Mutations in a minibinder against an Actinomycetota acetyltransferase

Target acetyltransferase: MLNPVTLRPFQPDDLPLVERLWQLYRHDLSEFRGMLPDDTGQFAPGRLPTYLDDPDSSGYLFHQDTRPVGFAFVSGLAIQPLHISEFFVVRAVRRSGVGRFAARELFARHTGAWEVAFQEENPGAARFWRRVAAEVCPTGYREERRAVPDKPHLPPDTWLLLTTSARPISPR

Starting binder: SEAEEALEKLEKLNDNAGNPSSISEEELQEMVKLYNELKRKLLRRKFLDDEEYTEEDEEEEIKEEKMLVEMPKLILKLMKLLKK

The predicted pose of the binder on its target:
């Protein structure tokens, strides 16, 4: 018995909703980046306001039943490689498989060469992305360690390199 | 920054594109490479520890976020022109 999860393309009318979820997303990130909200109590909008005007990106809202539970933005649609530029699931549903389903759908809907980055110092993210990569690319993905730009004293990040193709059509 | 220089170069190539033979595929591919380097840079910054994140880093990040919208517009326009 699984609650249905959907990914719906982000539309301009969704911006106020995503702006509210964005605050939750940036708050989670602030644990690791140390960013502070501004003098009105809001975290910076980052790339969010640019995605609607970016021809190389697409956004998605995640719903469980009718309730919004997260979002993602993918970049590199026309100018590969593909990246998951933003990925967020509300805390209440993180252990219920919503994130795994959403990530697998993004890889299926956008075929091509992907690069996915994470820190090994975050073992939850490391386990999550490796699991999803292995599931969507069973012939194998490559791993690279890359220095952090402008911060050579920091531990390098792990980058997963994988290629996805169109979902197979079931045999008749 | 290298991204700023790349964007200025793309804009100049776009301004001169009245003659398609004046657009170098090699220069355009270099701009694609720089755009992808900028994408990777900004993707990574969401994982950085804040102790070395300065006001200058924040200002540069805002500028770079704007460039991630403008560079692909110019690159895709120029790619269409070279397609003939």

All structures and binding changes described here are computed predictions rather than measurements.

Tyr35Glu/Glu52Ala/Glu65Asp produces weaker predicted binding than the starting design, which remains the running best. In the binder's second helix, Tyr35 hydrogen-bonds to target Asp56 and rests against target Ile79, whereas glutamate brings a negative charge up to that aspartate. In the following loop, Ala52 loses the hydrogen bonds to target Lys151 and His153. In the third helix, the shorter Asp65 still reaches target Arg47 but not Gly46. Charge repulsion and lost hydrogen bonds may both contribute.

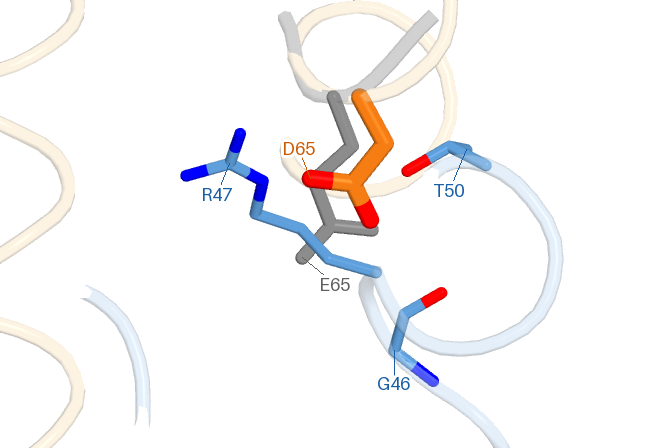
Glu65Asp near target Gly46, Arg47 and Thr50, with the old side chain in gray, the new one in orange and target residues in blue. Only one of the repeated predictions is pictured each time, with dashes for its possible hydrogen bonds; the description keeps to bonds found in a majority of the models.

Introducing Lys39Ile/Leu43Tyr/Phe47Met sharply lowers predicted affinity, and the variant is discarded. Binder Lys39, in the second helix, hydrogen-bonds to the backbone of target Ile79 and Pro81, which an isoleucine side chain cannot do. Binder Tyr43 adds a hydrogen bond to the backbone of target Ile84, and loop residue Met47 preserves the phenylalanine's contacts. Losing the lysine's amine is a plausible cost, although the bulk of the tyrosine could also matter.

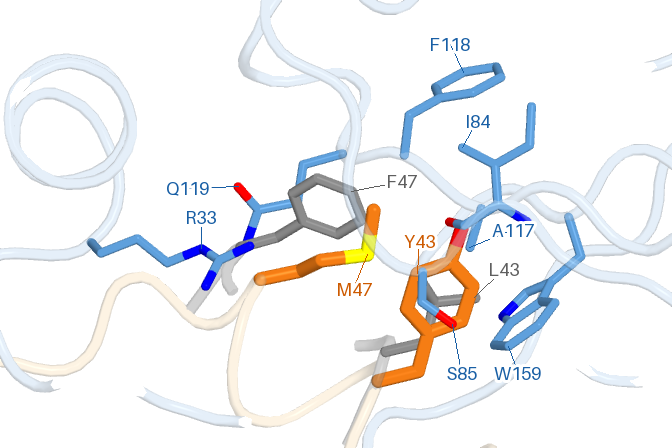
Leu43Tyr and Phe47Met among target Ile84, Ser85, Ala117, Phe118, Gln119 and Trp159.

With Phe47Met alone, the running best is outperformed in predicted binding, and this variant replaces it. Methionine lies against target Ala117, Phe118 and Gln119, as phenylalanine did. The backbone hydrogen bond to target Gln119 passes to binder Leu48, which also gains contact with target Phe32. A flexible hydrophobic side chain may let the loop settle more comfortably. The preceding loss therefore probably arose from the mutations at binder positions 39 or 43.

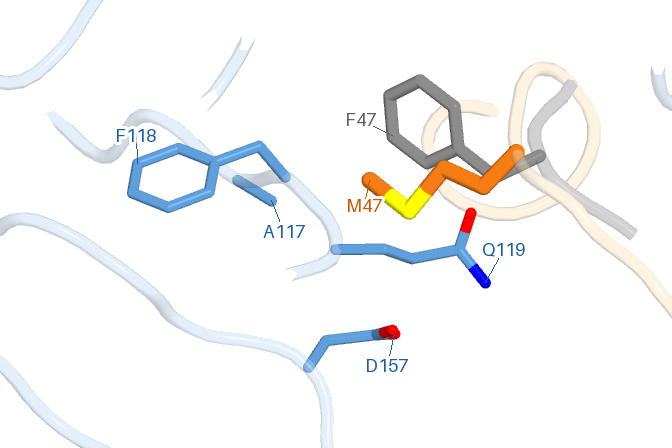
Phe47Met beside target Ala117, Phe118, Gln119 and Asp157.

Against the target, the Arg40Lys/Glu65Gln/Leu76Phe variant is predicted to perform far worse than the running best and is dropped. Binder Lys40 keeps the arginine's salt bridge to target Glu115, and binder Gln65 adds a hydrogen bond to the backbone of target Gly46. In the third helix, Phe76 touches target Pro55, Ala78 and Ile79, as leucine did. Binder Lys39 loses its contacts with target Pro81 and His83, but the mutated residues' own contacts do not explain so large a decline.

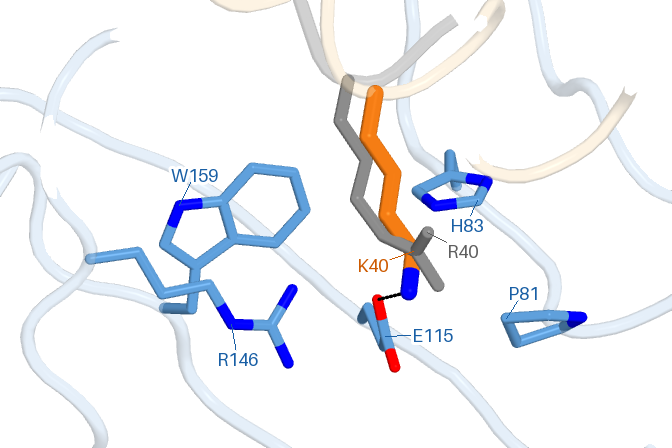
Arg40Lys with target Pro81, His83, Glu115, Arg146 and Trp159.

Leu43Ile/Leu48Lys/Glu58Arg strengthens predicted binding and becomes the running best. Binder Ile43 stays against target His83 but gives up the leucine's contact with target Trp159. Binder Lys48 retains the contact with target Phe32 and the backbone hydrogen bond to target Gln119, while Arg58 in the third helix has no lasting partner. Elsewhere, binder Lys39 gains a hydrogen bond to target His83, and binder Asp50 forms a salt bridge with target Lys151. The benefit may be indirect and cannot be assigned to any one mutation.

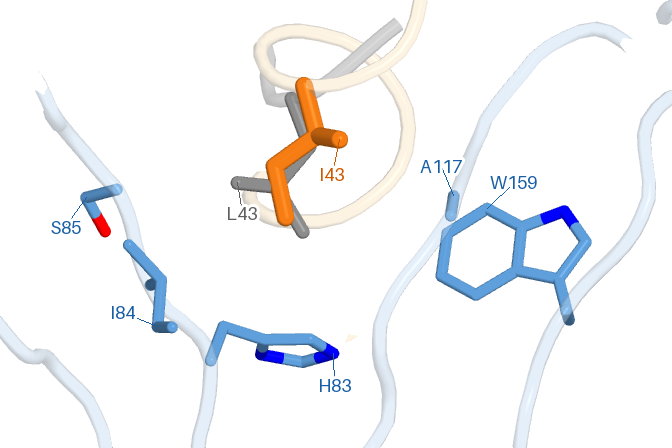
Leu43Ile with target His83, Ile84, Ser85, Ala117 and Trp159.

What Lys33Asp/Arg44Gln/Lys46Ala produces is weaker predicted binding, so it is not kept. Binder position 33 makes no persistent contact in either form. Late in the second helix, Gln44 trades the arginine's salt bridge with target Asp157 for hydrogen bonds to that residue and the backbone of target Arg146. Binder Ala46 gains a backbone hydrogen bond to target Arg26 but loses the lysine's contacts with target Leu29, Ser85 and Glu86, the last a salt bridge. The binder shifts position, perhaps because it has lost positive charge facing these acidic residues.

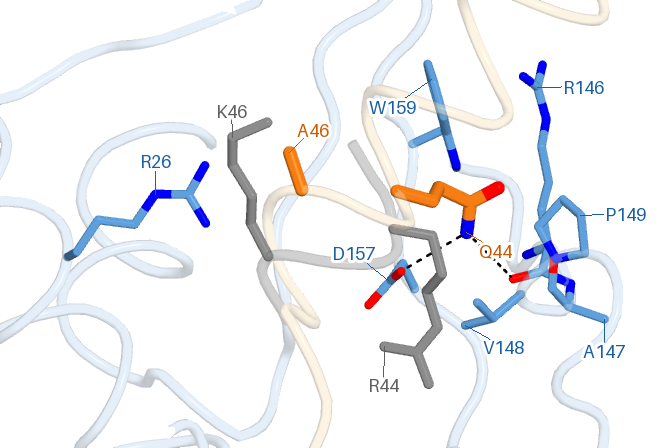
Arg44Gln and Lys46Ala with target Arg26, Arg146, Val148, Pro149, Asp157 and Trp159.

Introducing Asn36Ile/Arg45Trp/Met47Leu lowers predicted affinity, and the running best stands. In the second helix, Ile36 replaces the asparagine's hydrogen bond to the backbone of target Gln80 with packing against target Ile79 and Pro81. Binder Trp45 keeps a backbone hydrogen bond to target Arg33 while removing a like-charge pairing with it. Binder Leu47 occupies the methionine's patch and hydrogen-bonds through its backbone to target Gln119. The missing asparagine bond is one possible cause, though the mutations are not separated.

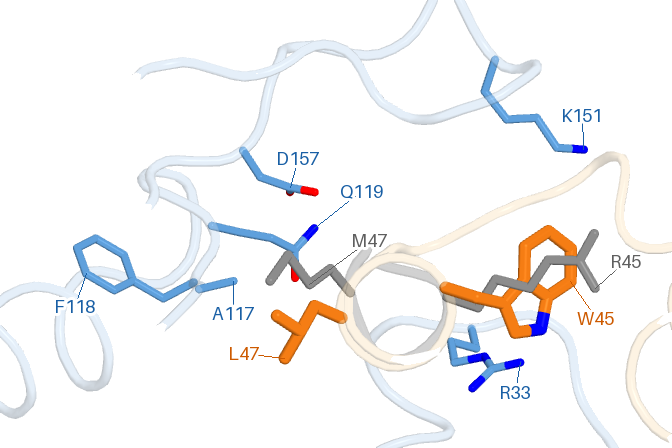
Met47Leu and Arg45Trp with target Arg33, Ala117, Phe118, Gln119, Lys151 and Asp157.

With Asp50Gly, the running best is roughly matched in predicted binding and stays in place. The binder's loop aspartate forms a salt bridge with target Lys151, hydrogen-bonds to target His153 and touches target Leu154, and glycine does none of this. These contacts appear dispensable, possibly because binder Asp49 and Glu51 also pair with that lysine.

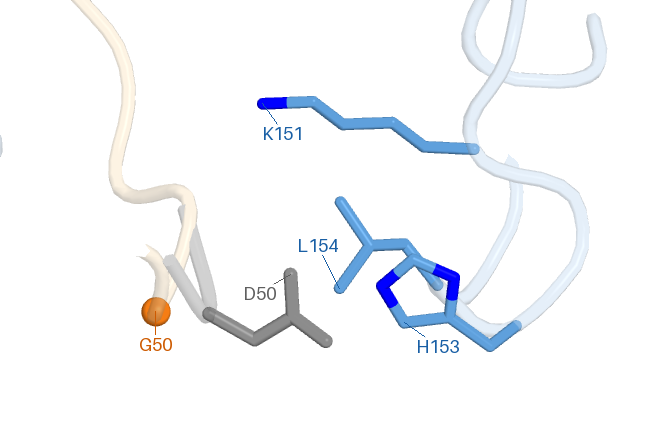
Asp50Gly near target Lys151, His153 and Leu154.

Against the target, the Pro72Ala variant is predicted to perform on par with the running best and is not adopted. The proline in the binder's third helix rests on target Asp56, whereas alanine only grazes that residue and its neighbors. The binder shifts, losing the packing of its Tyr35 on target Asp56 and gaining a salt bridge from its Lys41 to target Asp150. The proline ring does not seem essential.

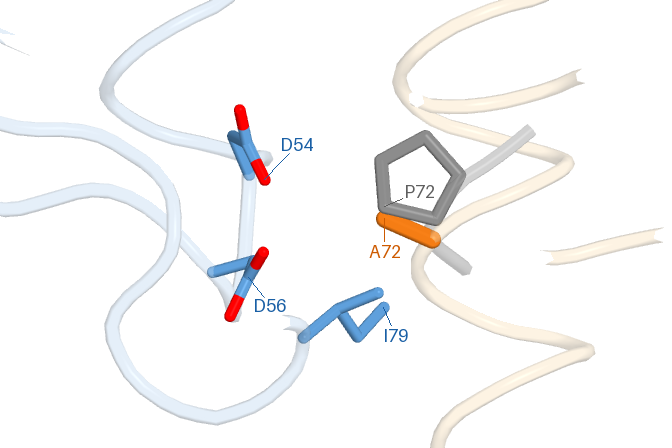
Pro72Ala beside target Asp54, Asp56 and Ile79.

Arg40Phe weakens predicted binding and is discarded. In the second helix, arginine pairs with target Glu115 and lies against target Trp159, despite the like charge of nearby target Arg146. Phenylalanine contacts target His83 and Trp159 but cannot form the salt bridge. The binder moves, and its Lys39 loses hydrogen bonds to target Pro81 and His83. Aromatic packing apparently cannot replace the arginine. Charge alone may not suffice either, since lysine kept the salt bridge in an earlier variant that fared poorly, albeit with other mutations.

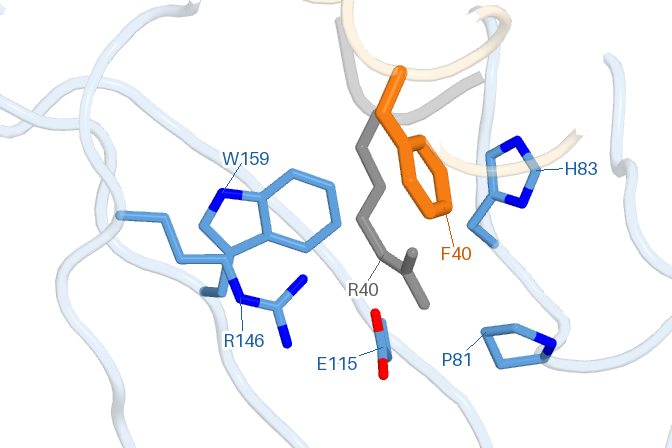
Arg40Phe with target Pro81, His83, Glu115, Arg146 and Trp159.

What Leu76Gln produces is essentially unaltered predicted binding, and leucine is retained. Binder Gln76 touches the same target residues, Pro55, Ala78 and Ile79. This site seems to accept a polar side chain of about leucine's size, perhaps because the glutamine's methylene groups supply enough packing.

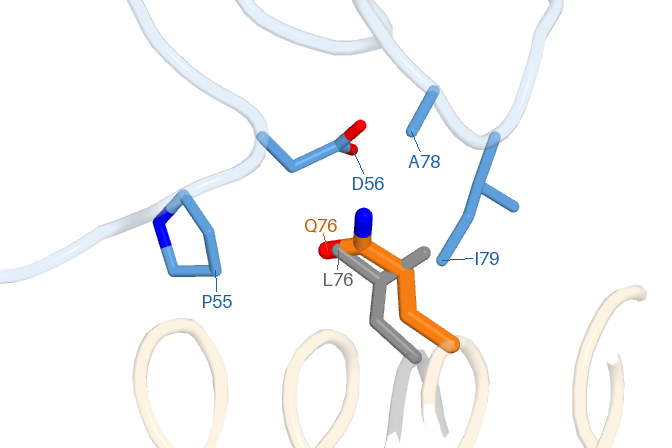
Leu76Gln against target Pro55, Asp56, Ala78 and Ile79.

Introducing Val69Thr keeps predicted affinity about the same, and the mutation is not carried forward. Valine in the third helix touches target Thr50 and Asp54. The similarly shaped threonine loses the aspartate contact but hydrogen-bonds to target Thr50. The new bond may simply offset the lost packing and the cost of taking a hydroxyl out of water.

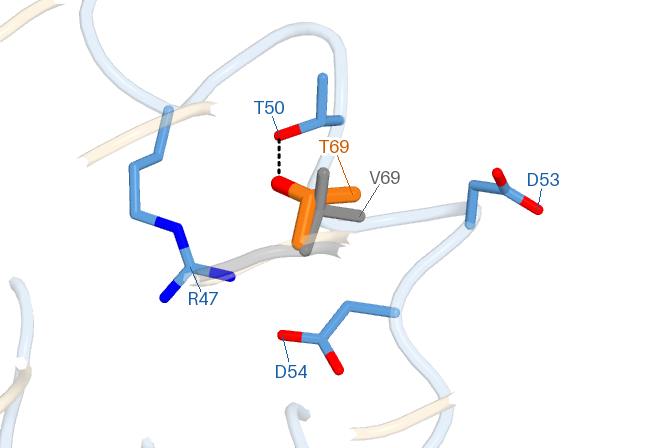
Val69Thr near target Arg47, Thr50, Asp53 and Asp54.

With Met47Ser/Glu61Asp/Pro72His, the running best remains by far the better predicted binder. The small, polar Ser47 leaves the patch formed by target Ala117, Phe118 and Gln119, and binder position 61 has no stable contact before or after. Binder His72 hydrogen-bonds to target Asp56 and touches target Pro55 and Ile79, but the binder is displaced and its Tyr35 and Lys39 lose contacts. Vacating the methionine's patch is a likely cost, and the larger histidine may add to it.

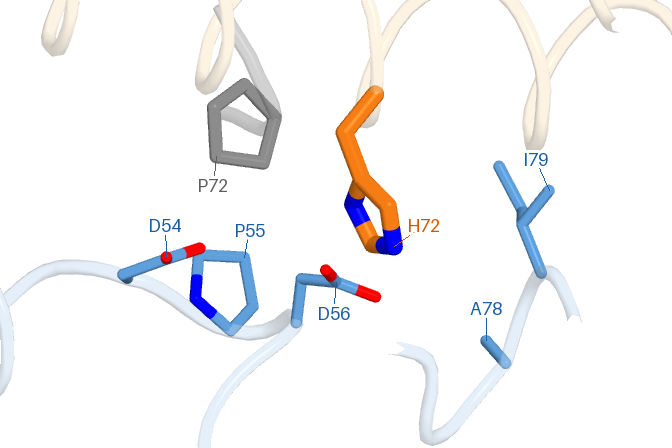
Pro72His with target Asp54, Pro55, Asp56, Ala78 and Ile79.

Against the target, the Asp49Glu/Leu68Phe/Leu76Phe variant is predicted to perform worse than the running best and is set aside. Binder Glu49 keeps the salt bridge to target Lys151 and adds a backbone hydrogen bond with target Phe32. Binder Phe68 lies on target Arg47, as leucine did, and binder Phe76 extends to target Asp56. Elsewhere, binder Tyr35 loses its packing on target Asp56 and binder Lys46 its salt bridge to target Glu86. Both variants containing Phe76 fare worse, which suggests, without isolating the effect, that a bulky ring suits this site poorly.

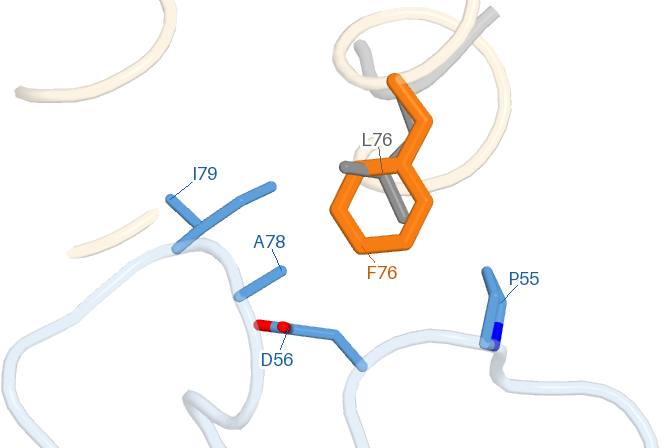
Leu76Phe against target Pro55, Asp56, Ala78 and Ile79.

Asp15Glu/Arg44Gln/Asp57Glu leaves predicted binding about as it is and is not adopted. Position 15, in the binder's first helix, has no lasting target contact. Binder Gln44 again exchanges the salt bridge to target Asp157 for a hydrogen bond, and also bonds to the backbone of target Arg146 and Ala147. The longer Glu57 in the third helix reaches target Lys151 to form a salt bridge, which may compensate. Because glutamine is tolerated here, Lys46Ala becomes the likelier cause of the earlier loss with Lys33Asp/Arg44Gln/Lys46Ala.

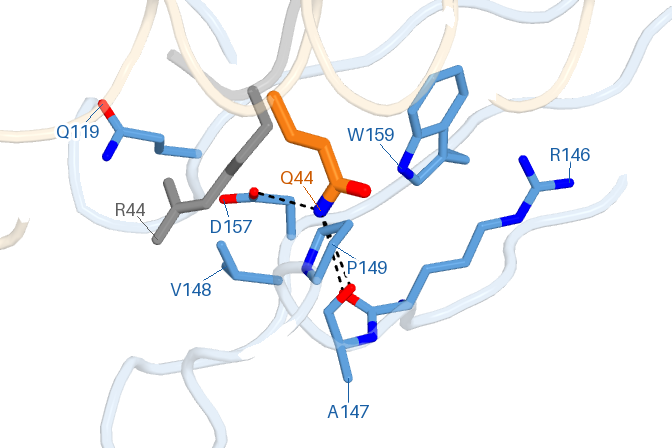
Arg44Gln with target Arg146, Ala147, Val148, Pro149, Asp157 and Trp159.

What Tyr35Phe/Glu61Met/Lys83Ala produces is much weaker predicted binding, and the running best is kept. Binder positions 61 and 83 have no persistent target contact in either form. Binder Phe35 still touches target Ile79 but, lacking the hydroxyl, loses its hold on target Asp56. The binder shifts, and its Arg44 loses the salt bridge to target Asp157. Together with the variant containing Tyr35Glu, this points to the tyrosine's hydrogen bond as important, though neither variant tests it alone.

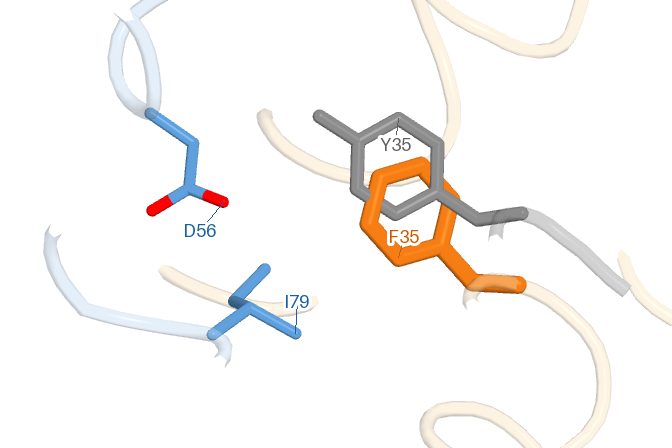
Tyr35Phe beside target Asp56 and Ile79.

The overall best design carries Leu43Ile/Phe47Met/Leu48Lys/Glu58Arg. It has a confidently modelled interface and is predicted to bind better than the starting design.

Final binder: SEAEEALEKLEKLNDNAGNPSSISEEELQEMVKLYNELKRKLIRRKMKDDEEYTEEDREEEIKEEKMLVEMPKLILKLMKLLKK

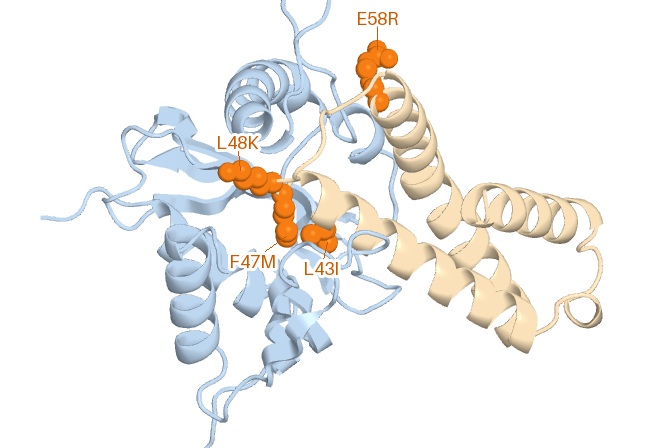
The final complex, with the target in pale blue, the binder in pale orange and the side chains that differ from the start as orange spheres.

The predictions favor a binder whose second helix offers specific polar partners to this target. The clearest is Arg40, facing target Glu115 and Trp159. Combined mutations also point to Tyr35 for target Asp56, Lys39 for the backbone of target Ile79 and Pro81, Lys46 for target Ser85 and Glu86, and more tentatively Asn36 for the backbone of target Gln80. In the binder's loop, position 47 favors a flexible hydrophobic side chain against target Ala117, Phe118 and Gln119, with methionine preferred over phenylalanine. Binder Ile43, Lys48 and Arg58 are supported only as a group.

The models are more permissive elsewhere in the binder, accepting Gly50, Thr69, Ala72 and Gln76 individually, and Gln44 alongside Glu15 and Glu57. They disfavor replacing Arg40 with phenylalanine and, less certainly, removing the polar groups of Tyr35, Lys39 or Lys46, placing an acid next to target Asp56, shrinking binder position 47 to serine, or putting bulky rings at binder positions 72 and 76.